The target is an SRPBCC family protein from Methylococcus.

Target sequence: MPADHFDLVTRWRLDAPAEKVWQVLSDAERWPEWWPCVEAVEKIDPGGTNGENSLWAYTWKTMLPYRLRLEFRMTRIAAPVLLEADVRGDVAGRGLCRIYRQEHRTVVQYEWNVRLCRSWMKRLAPLARPVFLWNHRMVMRQGEASLAARLASDGGTLSPDPPARHGGAVTAGACSAPPRHSIQESRPPR

Starting binder sequence: QKHKFSYKEKKKIMNKYMRIAIKKAKNGNGGNAEEISELLTKAMKALEEGNPEEVIKLIKKLAKA

Here is the predicted structure of the unmutated complex.
């Protein structure tokens, strides 16, 4: 695998119903309220009624001394279980988020298949791959902990009236940090 | 020997490693990229294990590579 190409799987395990997890993750404009590494989210194009083909701009302020600007075009949305997007900007590729129940917990599985797009980042990748991989782990670890805290403060139950306007505006929950390590582990449950 | 690095400490230390790596990339030190990558891997491990003496040692080694 080229040093600037990444195929990564991360799994979060949450003590909350899948529908509640979906409601928080699909409300992309509020991500900066709970995920500290997400500095800003902007809706560029609302897309269709379900939010398919919507376009979202993310600014990430991770542990590294630069910001990442990414655009996510939502290509597939299947509430409450699937978000998929094409990713462009400082990296390019595909992000996929699956939500499912396992062992009395809700799993959020992020699949991140990207390459670096900026020339200085591509040149840096052979040297700094461990740092980029570490940054990805820290951002995702923070995301899991922050989501768990968000869900716990809401009591962990479904909101009976999620706003319809947000039901169409969903994004893939892909981390902004360019992931660098090879496939961590892929153990798909049947 | 074990020290639990805070989030802010990890961020400061990693920024220092990254600045060194960026400088070496600008200076065309691609010929030793494997050594630099191995040192960064060890540095990440030392941060996770909470080993401040190893972190300092690896910063010095990285600067020399």

All structures and binding outcomes described here are computed, not measured.

## Variant 1

Lys11→Glu/Met44→Asn, one mutation in each of the binder's first two helices, is predicted to diminish binding. Neither this variant nor the starting design can be placed reliably on the target, so contacts offer no explanation. The starting design remains the incumbent.

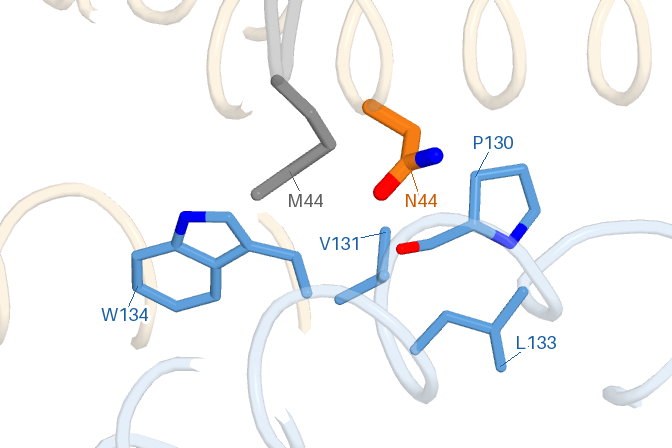
Met44→Asn near target Pro130, Val131 and Trp134, with the old side chain gray, the new one orange and target residues blue. In every panel, a dashed line is a polar contact in that particular model; only those that persist from model to model count as bonds in the text.

## Variant 2

Met18→Leu/Leu40→Gln is expected to hurt. The binding mode is still uncertain, leaving the result unexplained, and neither mutation is kept.

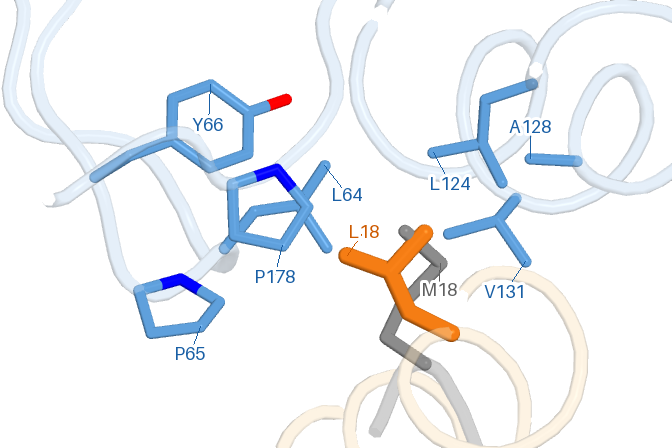
Met18→Leu near target Leu64, Pro65 and Val131.

## Variant 3

Ala25→Trp is predicted to boost binding. A defined pose emerges, with the indole on helix 1 resting against target Arg123, Leu124 and Leu127. The large ring probably anchors the binder on a mostly nonpolar patch that a methyl group cannot cover. This variant becomes the incumbent.

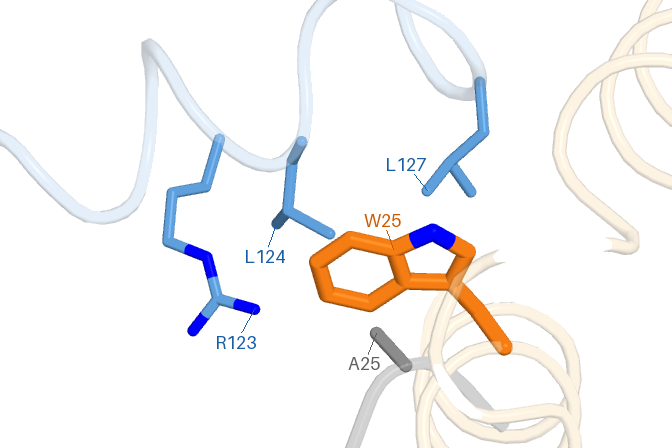
Ala25→Trp beside target Arg123, Leu124 and Leu127, with the old binder superposed on the new pose.

## Variant 4

Tyr7→Phe/Asn15→Gln, both in helix 1, is expected to help greatly and is carried forward. Phe7 keeps the tyrosine's contact with target Met63 and Gln142 but gives up its hydrogen bond to Gln142. Whereas Asn15 lay against target Pro65, Gln15 only grazes Met63 and Pro65. These contacts do not explain the gain, and neither mutation can be credited alone.

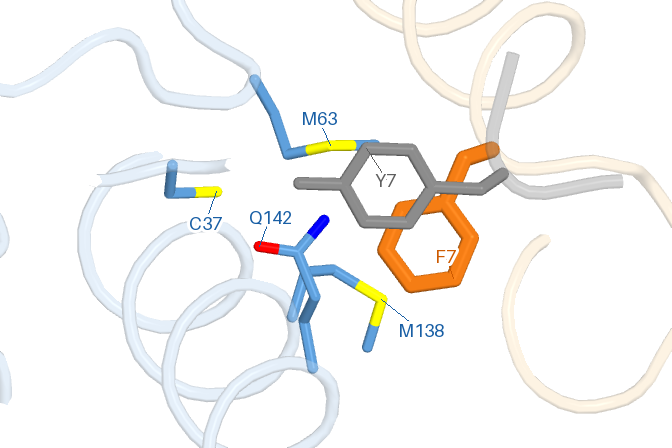
Tyr7→Phe among target Cys37, Met63, Met138 and Gln142.

## Variant 5

Glu48→Ala is predicted to diminish binding sharply and is discarded. The helix 2 glutamate forms salt bridges with target Arg137 and Arg141 and lies against Trp134 and Met138. Alanine makes no lasting contact, and binder Leu47 also loses Trp134. This basic patch apparently needs an acidic partner.

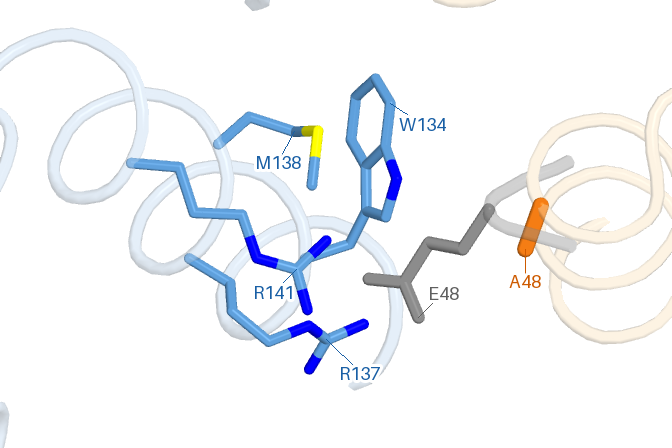
Glu48→Ala facing target Trp134, Arg137, Met138 and Arg141.

## Variant 6

For Lys11→Gln, a large boost in binding is predicted. Lysine contacts only target Met63. Glutamine retains that contact, adds Thr62, and hydrogen-bonds to the backbone of Lys61 and Thr62. A neutral amide plausibly suits the exposed peptide groups of this target loop better than a long cation does. The mutation joins the incumbent.

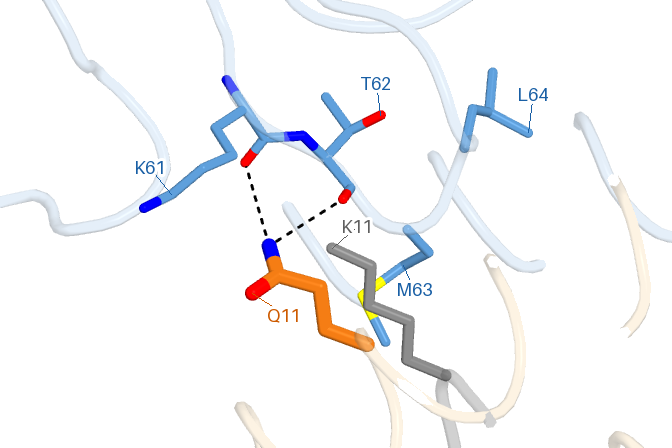
Lys11→Gln at the target loop from Lys61 to Leu64.

## Variant 7

Lys26→Glu is expected to leave binding essentially unchanged. This helix 1 position trades contact with target Trp120 for a salt bridge to Arg123, and the two may be of similar value. The incumbent keeps Lys26.

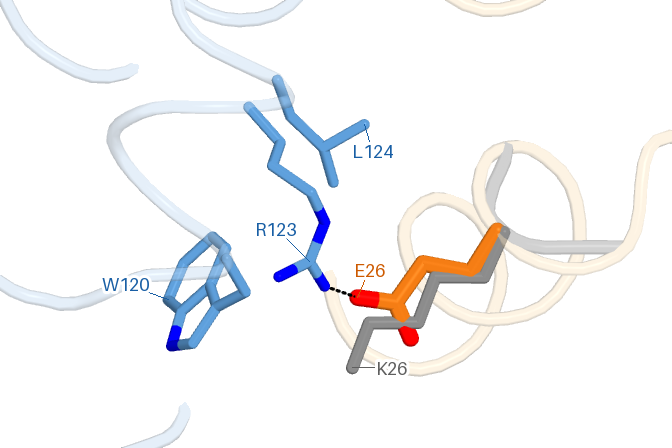
Lys26→Glu near target Trp120, Arg123 and Leu124.

## Variant 8

Ala33→Lys, in helix 2, makes little predicted difference and is not adopted. Either side chain touches target Leu127, suggesting that the extra length and charge add little. Binder Met18 also picks up target Leu64, without evident benefit.

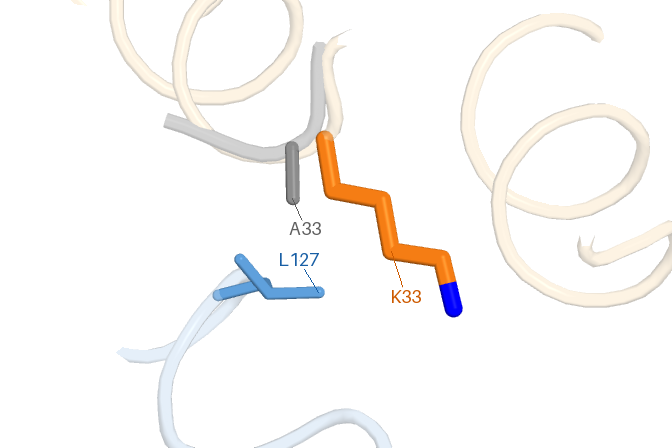
Ala33→Lys beside target Leu127.

## Variant 9

Trp25→Phe is expected to hurt, so tryptophan stays. The smaller ring still meets target Leu124 and Leu127 but exchanges Ala128 for Arg123. New contacts elsewhere with target Trp134 and Leu127 do not compensate. Together with the earlier alanine, this suggests that the patch rewards a broad ring.

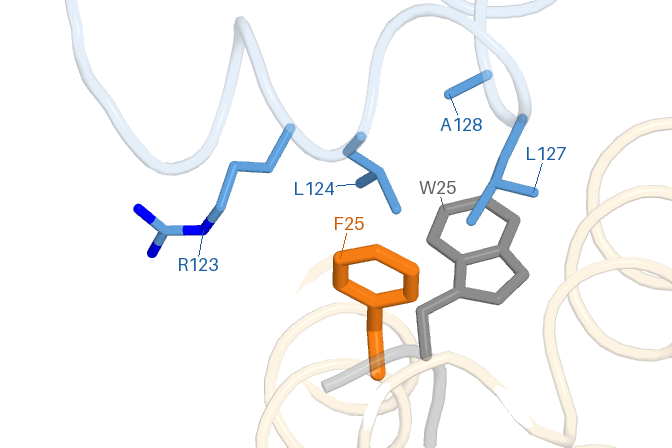
Trp25→Phe against target Arg123, Leu124, Leu127 and Ala128.

## Variant 10

Phe7→Trp is predicted to diminish binding and is set aside. Both rings contact target Cys37, Met63, Met138 and Gln142, and the indole adds a hydrogen bond to the Met138 backbone. However, binder Gln11 loses its bond to target Lys61 and its side-chain fit against Thr62, while binder Ile22 leaves target Trp120. The extra bulk may shift helix 1.

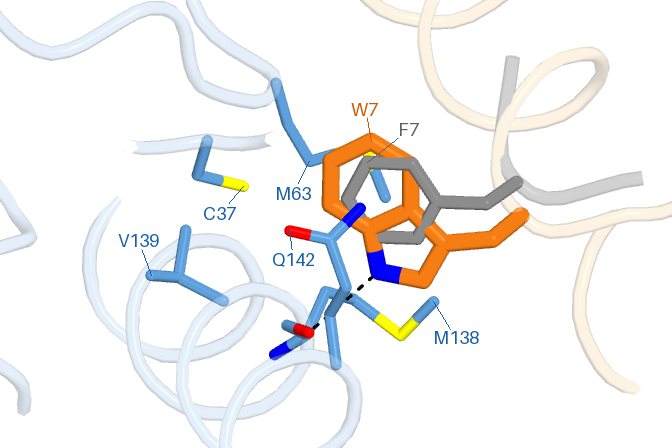
Phe7→Trp among target Cys37, Met63, Met138 and Gln142.

## Variant 11

Gln15→Ala is expected to hurt severely and is rejected. In the current incumbent, Gln15 hydrogen-bonds to the backbone of target Thr62 and Leu64 and lies along Met63, Leu64 and Pro65. Alanine sustains none of this. Binder Gln11 also loses its bond to target Lys61, and binder Met18 leaves target Pro65, suggesting that Gln15 steadies its neighbors on the loop.

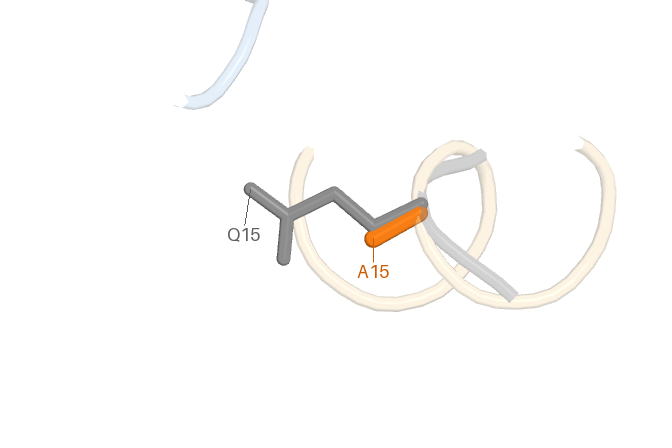
Gln15→Ala, with the old binder superposed on the new pose and no target residue near enough to draw.

## Variant 12

With Ile22→Met, predicted binding diminishes, and isoleucine is retained. Both side chains reach target Trp120 and Leu124, but binder Trp25 loses target Ala128, and contact with target Leu127 passes from binder Ala33 to Ile36. The stiffer, branched isoleucine may seat this region better.

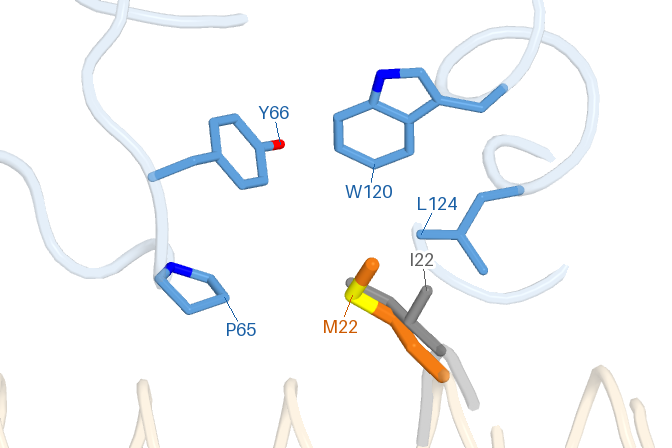
Ile22→Met near target Pro65, Tyr66, Trp120 and Leu124.

## Variant 13

Arg19→Glu is predicted to be about neutral and is not carried forward. Arginine on helix 1 leans on target Pro65, which glutamate scarcely reaches, while binder Met18 gains target Leu64. Neither charge has a salt-bridge partner on the target, which may explain the tolerance.

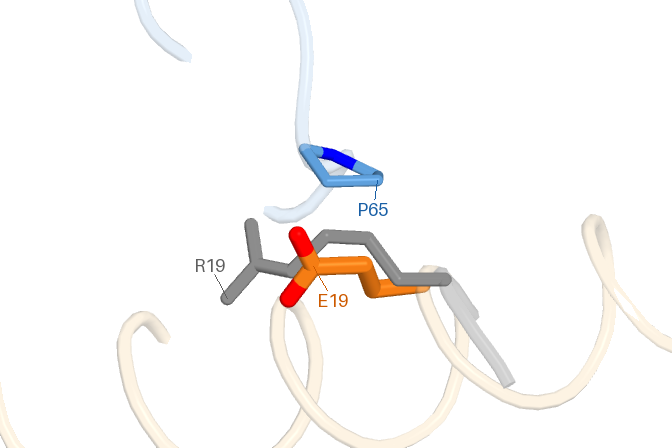
Arg19→Glu next to target Pro65.

## Variant 14

Gln15→His/Glu48→Asp is expected to hurt, and the incumbent stands. Histidine reproduces the glutamine's loop contacts, including the backbone bonds. Aspartate keeps the hydrogen bond that Glu48 now makes to target Trp134 but lacks its salt bridge to Arg141. The shorter acid is a plausible cause, but it is not tested alone, and binder Gln11, Ile22 and Trp25 also shed contacts.

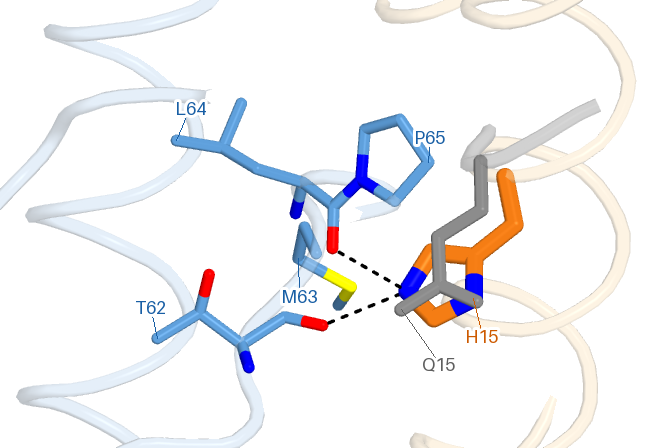
Gln15→His along target Thr62, Met63, Leu64 and Pro65.

## Variant 15

Gln15→Ile/Leu47→Phe is predicted to diminish binding greatly and is dropped. The incumbent uses Gln15 to bond to the target loop and Leu47 to contact target Trp134, whereas the variant has no dependable pose. Isoleucine's side chain cannot hydrogen-bond, and phenylalanine might crowd Trp134, but their effects cannot be separated.

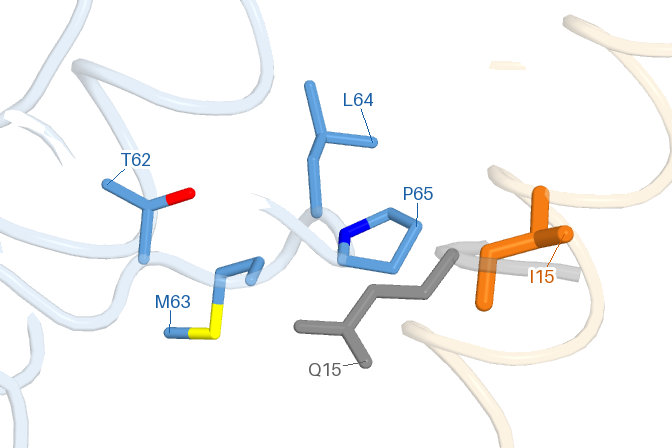
Gln15→Ile near target Thr62, Met63, Leu64 and Pro65.

## Variant 16

Gln15→Val/Ser37→Ile is expected to hurt badly and is not kept. Valine touches only target Pro65, forfeiting the bonds to the loop backbone. In helix 2, Ile37 replaces the serine's hydrogen bond to the target Leu127 backbone with nonpolar contact at Leu127 and Ala128. Either loss could contribute, although the result fits the other nonpolar replacements at binder position 15.

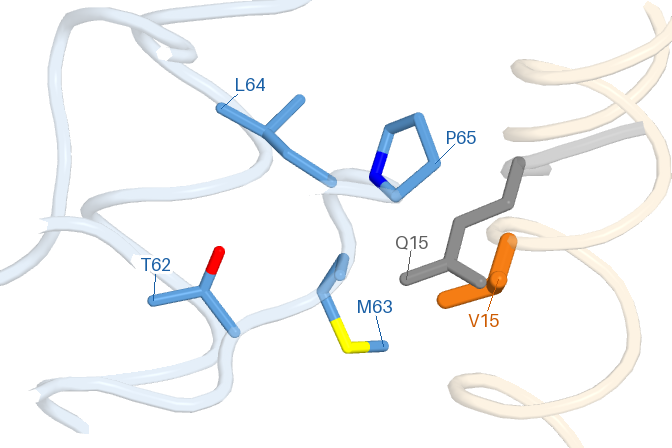
Gln15→Val near target Thr62, Met63, Leu64 and Pro65.

## Final design and target preferences

The best design overall is variant 6, carrying Tyr7→Phe/Lys11→Gln/Asn15→Gln/Ala25→Trp. It has a confidently modelled interface and is predicted to bind far better than the starting design.

Final binder sequence: QKHKFSFKEKQKIMQKYMRIAIKKWKNGNGGNAEEISELLTKAMKALEEGNPEEVIKLIKKLAKA

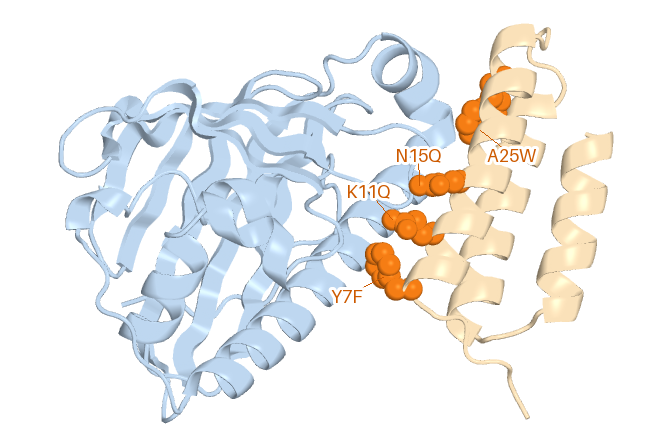
The final complex, with the target pale blue, the binder pale orange and side chains that differ from the start as orange spheres.

The predictions favor hydrophobic coverage of the target's helices, flanked by well-placed polar groups. Binder Trp25 supplies a broad ring for target Leu124, Leu127 and Ala128, with branched Ile22 alongside at Trp120 and Leu124. Binder Phe7 provides a medium-sized ring near target Met63 and Met138. Binder Met14, Met18, Leu40, Met44 and Leu47 cover the surface around target Val131 and Trp134, although none is varied alone.

At the target's Lys61–Pro65 loop, the predictions favor side chains that hydrogen-bond to the backbone, as binder Gln11 and Gln15 do. They also favor a long acid at binder position 48, reaching target Arg141. Binder positions 19, 26 and 33 tolerate the charge changes tried. The changes to avoid, by these predictions, are a nonpolar residue at binder position 15, loss of the acid at 48, a smaller side chain at 25, methionine at 22 and a bulkier ring at 7.